The target is a DUF211 domain-containing protein from Nitrososphaerota.

Target sequence: MPEGSKIAISKIVFDILKPHIPPLVDFVTEIASVSGLEKVDATIVEVDADTDTVKLVVEGNDINLEKLKEVIKKTGAVIHSIDQVVAVKR

Starting nanobody, numbered sequentially along the chain: QVQLVESGGGLAQAGGSLRLSCAASGRLFDDAFSAWFRQPPGKEREFVAAGRFAYGYTYYADSVKGRFTISRDNAKNTVYLQMNSLKPEDTAVYYCAALDYEYSGSERLYSYWGQGTQVTVSS

Co-folded model of the target and the binder:
Amino acid sequence: MPEGSKIAISKIVFDILKPHIPPLVDFVTEIASVSGLEKVDATIVEVDADTDTVKLVVEGNDINLEKLKEVIKKTGAVIHSIDQVVAVKR
Amino acid sequence: QVQLVESGGGLAQAGGSLRLSCAASGRLFDDAFSAWFRQPPGKEREFVAAGRFAYGYTYYADSVKGRFTISRDNAKNTVYLQMNSLKPEDTAVYYCAALDYEYSGSERLYSYWGQGTQVTVSS
């Protein structure tokens, strides 16, 4: 890598298992409070008896994955998988 | 390995109170996400209350908000559901559930479920 370059994560797509509570709006709002995020886009893909399956797309300049994982965990949600990651050279 | 055992169910009068207990018979992690569900007669299982006590989160279904309180006694490794101002529509089998974040790759959100305790509220 040239000097002065760094690799930053600009987008992550998660497959999320979420309790029915909190509602999706509150879930997204809590995640969007993480500094450095520019966009949080959540879609319910499937609803089971006790679980919502959510596609969560986060975009930002230099996403702090560990901080994001902690906030997701605080809502009671679980990351089932990370389905997409976009890295950019800065 | 954790087993969850509910207790404290029974018969109550409308307007009365009951306290349900959910005791873990094995090691319960301090940061476990705990929840109560109920299944009314002839209906699907529904969410009642949840707590992530290490982070100070509690959640309630709209139908029980202000009447029910979820709490935990860390010393006794037990989660409670205090049910006040009971109504006949609160009649259900109540289930305790817990999420174990150390079992990644699970197809289900909640790792452990109790066997249920019957609550019956007469008018």
């Amino acid at each position: 890598m040239p000097e002065g370059s760094k690799i930053a994560i600009s987008k992550i797509v998660f497959d999320i298992l979420k309790p029915h509570i909190p509602p999706l709006v509150d879930f997204v709002t809590e995640i969007a409070s993480v500094s450095g995020l520019e966009k949080v886009d959540a879609t319910i893909v499937e609803v089971d008896a006790d679980t919502d399956t959510v596609k969560l797309v986060v975009e930002g300049n230099d996403i702090n994955l560990e901080k994001l994982k902690e906030v997701i965990k605080k809502t009671g949600a679980v990351i089932h998988s990370i389905d997409q990651v976009v890295a950019v050279k800065r | 390995q954790v087993q969850l055992v509910e207790s404290g169910g029974g018969l109550a009068q409308a307007g009365g109170s009951l306290r349900l207990s959910c005791a873990a018979s094995g090691r319960l992690f301090d940061d476990a996400f705990s929840a109560w569900f109920r299944q009314p007669p002839g209906k699907e299982r529904e969410f009642v209350a949840a707590g992530r006590f290490a982070y100070g989160y509690t959640y309630y279904a709209d139908s029980v908000k202000g009447r029910f309180t979820i709490s935990r006694d860390n010393a006794k490794n037990t989660v409670y559901l205090q049910m006040n101002s009971l109504k006949p529509e609160d009649t259900a089998v109540y289930y305790c559930a817990a999420l174990d974040y150390e079992y990644s790759g699970s197809e289900r959100l909640y790792s452990y479920w109790g066997q249920g305790t019957q609550v019956t509220v007469s008018s």

All structures and binding outcomes here are computed predictions, with no measured affinities behind them.

## Design 1: F33Y

F33Y, in the binder's CDR1, scores level with the starting design. Both rings rest against target P19 and G76. Tyrosine adds a hydrogen bond to the backbone of target I21, but this brings no evident gain, and the substitution is not kept.

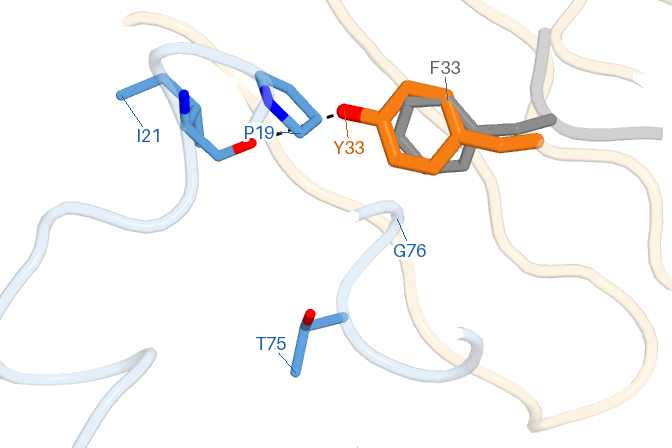
F33Y beside target P19, I21, T75 and G76, with the old side chain gray, the new one orange and target residues blue. Here and below, any dashes link polar atoms that lie close in one sampled model; the text counts only contacts that most of the models share.

## Design 2: Y101T

Y101T, in CDR3, is predicted to diminish binding. The tyrosine lies against target K73 and V78 and hydrogen-bonds to the backbones of K73 and G76. The variant has no reliable pose, perhaps because this design depends on contacts beyond threonine's reach.

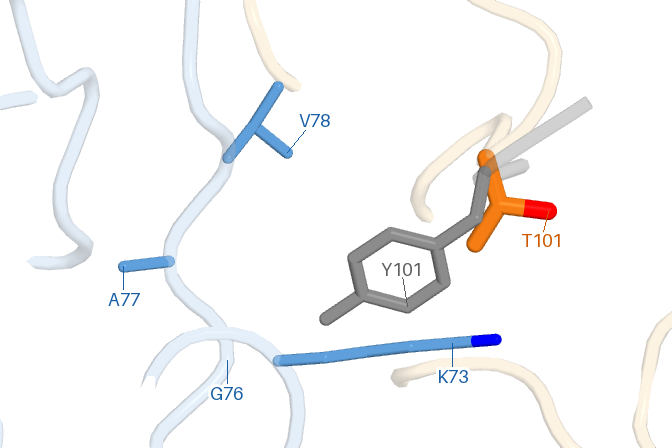
Y101T laid onto the earlier pose, near target K73, G76 and V78.

## Design 3: L109G

With L109G, in CDR3, predicted affinity falls. Leucine touches target L17, K18, P19, T51 and V78. Glycine has no side chain to cover this partly hydrophobic patch, which may be why the complex cannot be modelled with confidence.

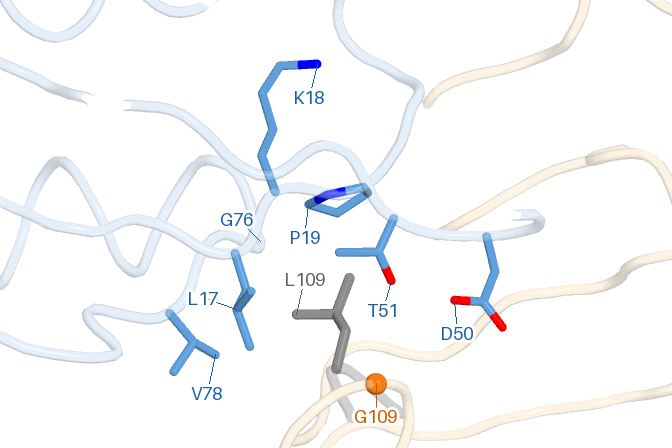
L109G laid onto the earlier pose, near target L17, P19, T51 and V78.

## Design 4: F33Y, A54P, L109I

Combining F33Y, A54P in CDR2 and L109I scores far above the start, and all three carry forward. Y33 again bonds to the target's I21 backbone and now also touches T75. Position 54 has no steady contact before or after. I109 retains target L17, T51 and V78 but leaves K18 and P19.

Elsewhere, CDR2 tyrosines gain contacts, while binder D31 and R45 lose their salt bridges to target K73 and D50. Since F33Y alone changed little, the gain probably involves one or both of the other substitutions.

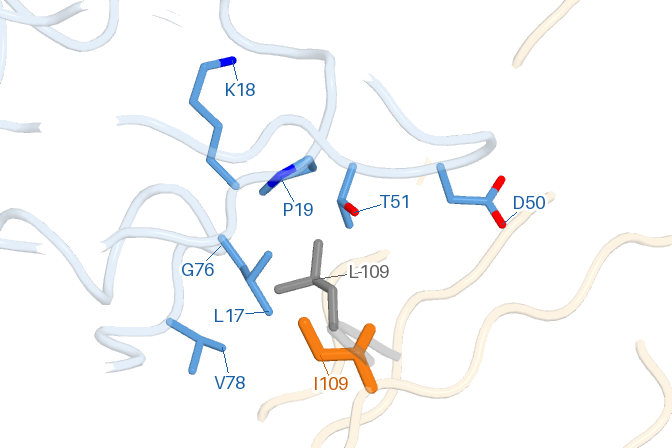
L109I among target L17, P19, T51 and V78.

## Design 5: Y55G, E107P

Y55G in CDR2 with E107P in CDR3 is predicted to bind more tightly than the best design so far, and both are kept. Position 55 gives up its packing on target K73 and K74, retaining only a glancing contact with K74. Where glutamate only grazed the target's V78–H80 strand, proline sits against V78 and H80, and it may also stiffen the loop. Binder D31 regains its salt bridge, and binder R52 bonds to the target's A77 backbone. Neither substitution can take sole credit.

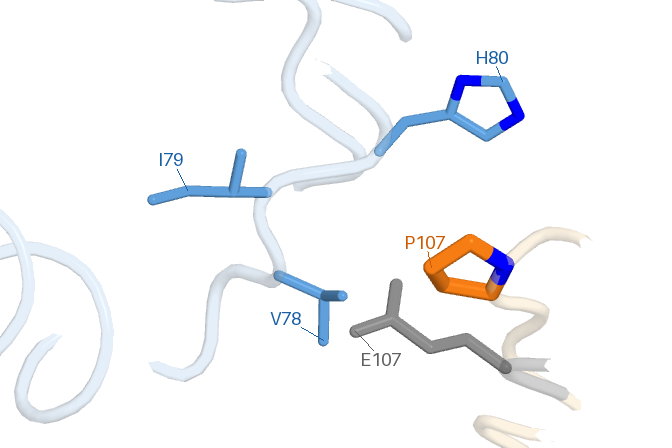
E107P beside target V78, I79 and H80.

## Design 6: Y59I

Predicted affinity falls sharply with Y59I, in CDR2. The tyrosine lies on I21 and P22 in a target loop, and no dependable pose emerges without it. Aromatic rings stack well on proline, so hydrophobicity without a flat face may be insufficient.

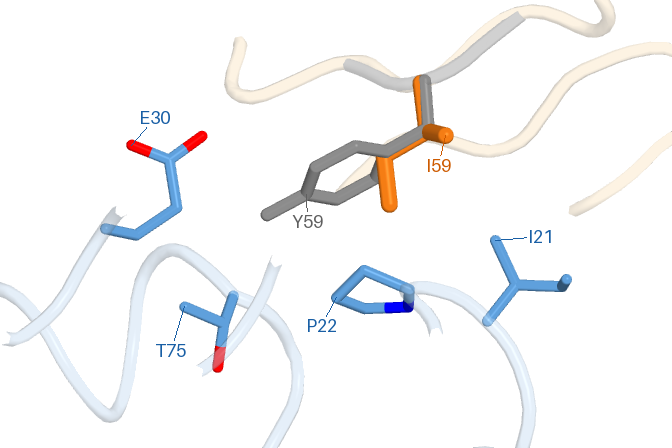
Y59I laid onto the earlier pose, near target I21, P22, E30 and T75.

## Design 7: Y33L, Y57W, Y59N

Y33L, Y57W in CDR2 and Y59N together score far below the best design so far, with no trustworthy pose. Y57 normally covers E30, V71, K74 and T75 on the target's helices and makes a backbone-to-backbone hydrogen bond with K74. Tryptophan may be too bulky there, while leucine and asparagine remove the rings facing the target's P19–P22 loop. Any of these could be responsible.

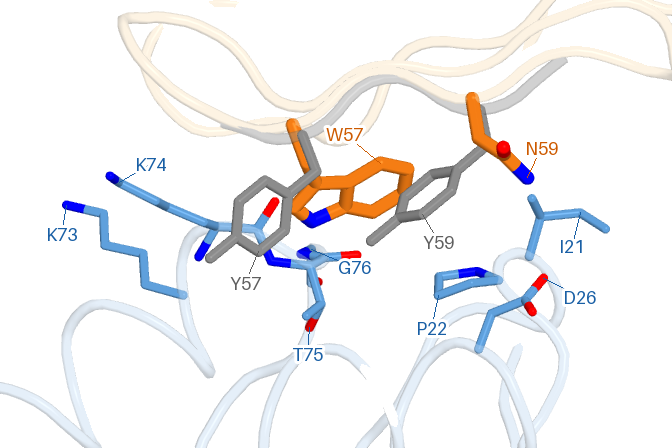
Y57W and Y59N laid onto the earlier pose, near target I21, P22, K74 and T75.

## Design 8: D31E, R52S, Y57L

The design carrying D31E in CDR1 with R52S and Y57L in CDR2 is predicted to bind much more weakly. E31 preserves the salt bridge to target K73. Serine, however, loses arginine's hydrogen bonds to the target's K73 and A77 backbones and merely brushes K74. L57 keeps target E30 and K74 but loses V71, T75 and the backbone bond. The two shortened CDR2 side chains are the likelier causes.

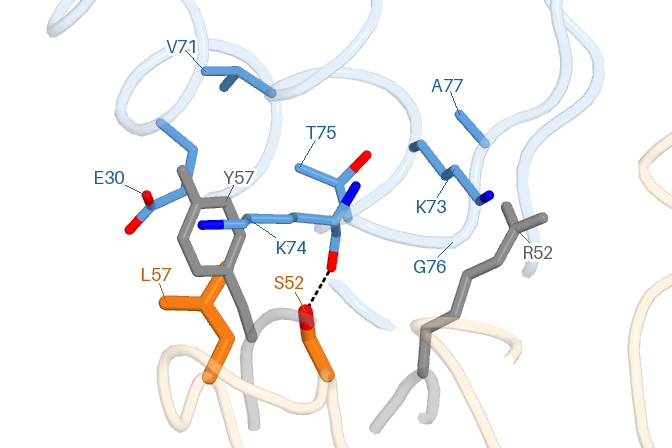
Y57L and R52S facing target E30, V71, K73, K74 and A77.

## Design 9: Y57M

Y57M alone is predicted to diminish binding greatly, and its pose is uncertain. Flexible methionine presumably cannot reproduce tyrosine's fit across target E30, V71, K74 and T75. Together with the tryptophan and leucine variants, this suggests that shape matters here as well as hydrophobicity.

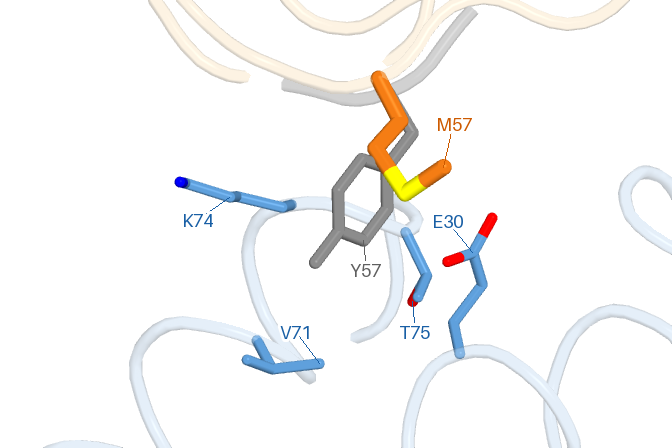
Y57M laid onto the earlier pose, near target E30, V71, K74 and T75.

## Design 10: R52H

R52H scores below the best design so far. Histidine eases the like-charge pairing with target K73 and bonds to the backbones of K73 and K74, but loses the bond to A77. Binder D31's salt bridge and Y57's backbone bond also disappear, despite new contacts by binder Y57 and Y59. Arginine's reach appears to be worth the nearby positive charge.

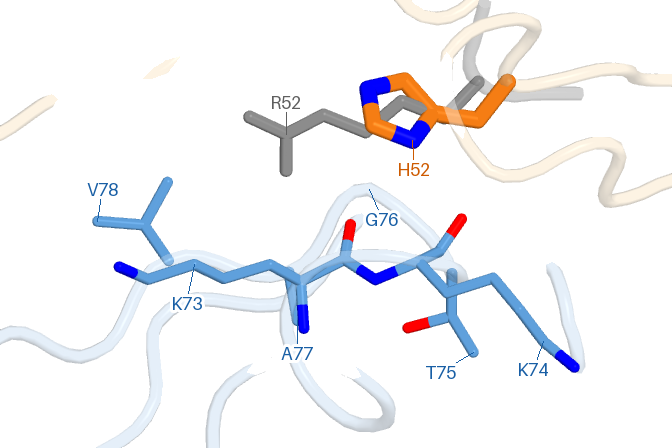
R52H beside the target stretch from K73 to V78.

## Design 11: Y101T

Y101T, now made on the best design so far, is predicted to boost binding and is carried forward. Threonine keeps the contact with target V78 but gives up the G76 backbone bond. Binder Y59 gains packing and a hydrogen bond with target E30, while binder R52 loses its bond to K73.

The same substitution scored below the start in design 2. Here tyrosine has already lost its K73 contacts, so replacing it plausibly costs less. A substitution's effect can depend on the rest of the binder.

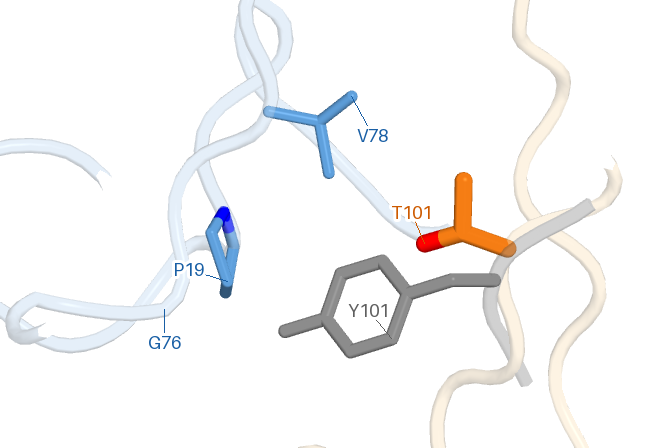
Y101T near target P19, G76 and V78.

## Design 12: I109L

Predicted affinity falls steeply when I109L restores the original residue. Isoleucine nestles against target L17 and T51, whereas the leucine variant has no reliable pose. The two are isomers, so branching close to the backbone probably suits the current fit. This supports a role for L109I in design 4.

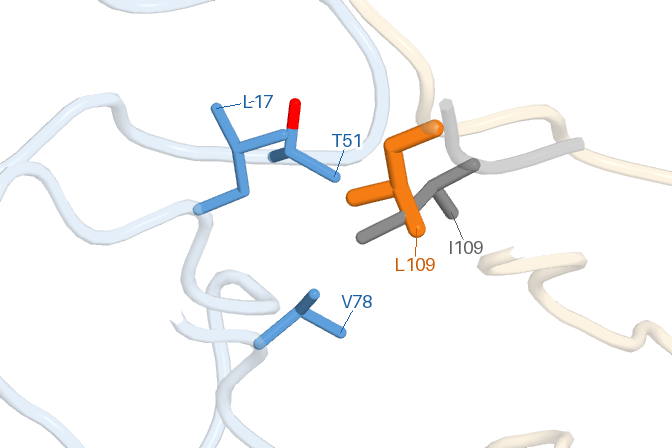
I109L beside target L17, T51 and V78.

## Design 13: F29S, S34T

F29S with S34T, both in CDR1, leaves predicted affinity essentially unchanged, and neither is kept. Neither position touches the target steadily, before or after. Binder R52 gains bonds to the target's K73 and G76 backbones, without evident benefit.

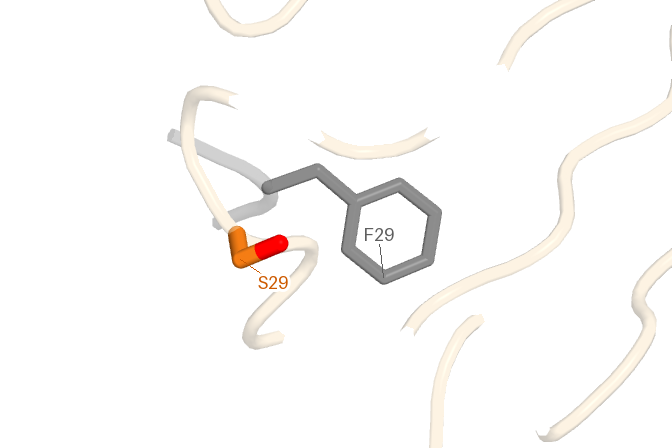
F29S, with no target residue close enough to be drawn.

## Design 14: Y33S, R52E, P107A

Y33S, R52E and P107A together are predicted to bind far more weakly, and no convincing pose is found. Serine removes the ring on target P19 and G76, and alanine offers less surface to V78 and H80. Glutamate might attract target K73, but its side chain cannot donate arginine's hydrogen bond to the A77 backbone. These effects cannot be separated.

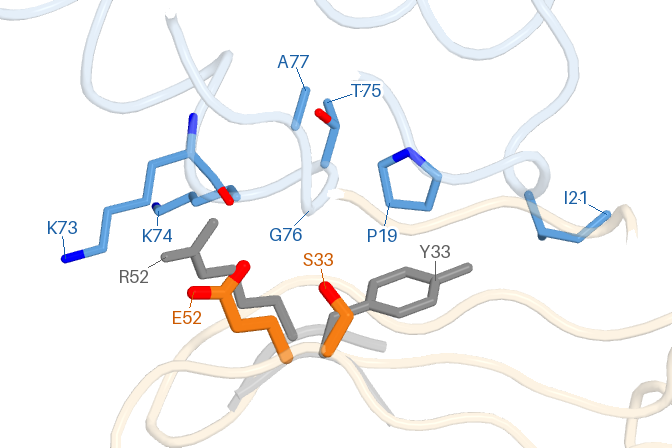
R52E and Y33S laid onto the earlier pose, near target P19, I21, K73 and A77.

## Design 15: Y33F, S34T, P54G

Y33F, S34T and P54G score far below the best design so far, leaving the pose in doubt. Phenylalanine lacks the hydroxyl for bonding to target I21. Position 54 has no steady contact to lose, but glycine may loosen CDR2. S34T was tolerated in design 13, so suspicion falls on the other two.

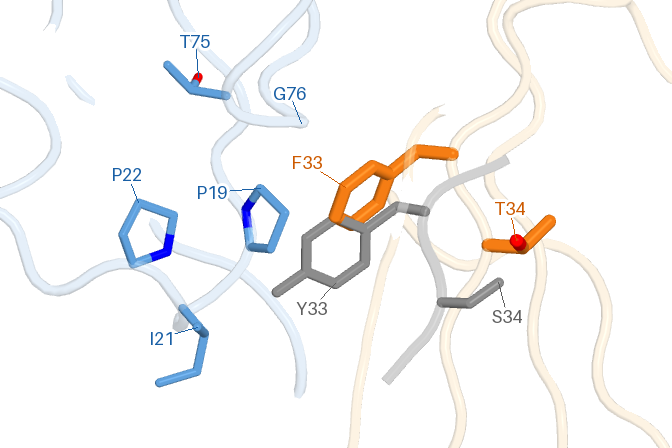
Y33F and S34T near target P19, I21, P22 and G76.

## Design 16: D30S

D30S, in CDR1, makes no appreciable difference to predicted binding and is not kept. Neither side chain has a steady target contact, so this charge seems dispensable.

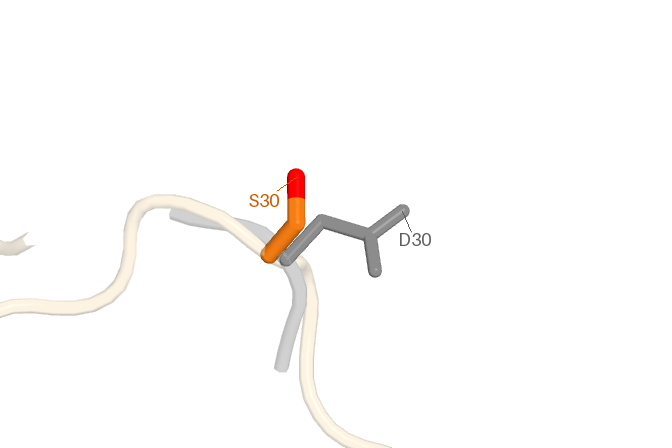
D30S, with no target residue near enough to be shown.

## Design 17: P107S

With P107S, predicted affinity falls a long way. Proline's packing on target V78 and H80 gives way to faint contacts with L17 and H80, although binder R52 regains its K73 backbone bond. Like the original glutamate, serine is polar and more flexible, suggesting that proline contributes both nonpolar surface and loop shape.

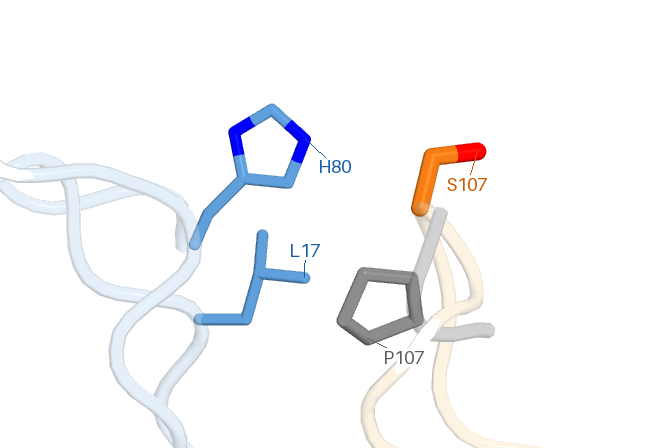
P107S near target L17 and H80, with the old binder laid onto the new pose.

## What the predictions favor

The best design overall is design 11, carrying F33Y, A54P, Y55G, Y101T, E107P and L109I. It scores far above the start, and its interface is predicted with moderate confidence.

Final sequence: QVQLVESGGGLAQAGGSLRLSCAASGRLFDDAYSAWFRQPPGKEREFVAAGRFPGGYTYYADSVKGRFTISRDNAKNTVYLQMNSLKPEDTAVYYCAALDTEYSGSPRIYSYWGQGTQVTVSS

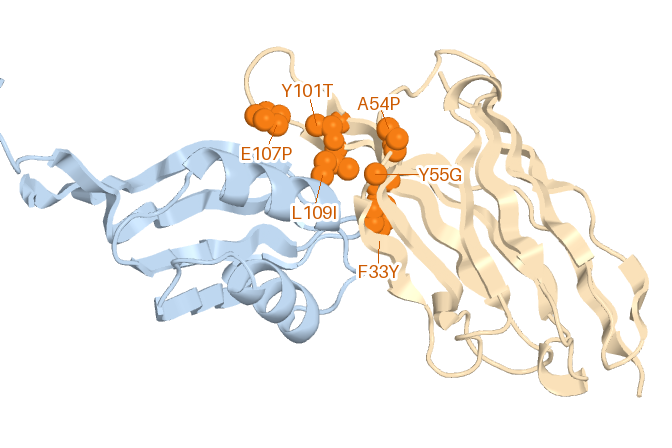
The final complex, with the target pale blue, the binder pale orange and side chains that differ from the start as orange spheres.

The predictions favor tyrosines at binder positions 33, 57 and 59, covering the target's P19–P22 loop and the helical surface around E30, K74 and T75. At binder position 52 they favor arginine, which reaches the target's A77 backbone, while acidic D31 pairs with target K73.

In CDR3, they favor compact side chains: T101 on target V78, P107 on V78 and H80, and I109 on L17 and T51. Threonine is preferred only with the other substitutions in place.

Binder positions 29, 30 and 34 appear tolerant. The changes to avoid, by these predictions, are replacing the three tyrosines, shortening R52, loosening position 107 with serine, or exchanging I109 even for its isomer.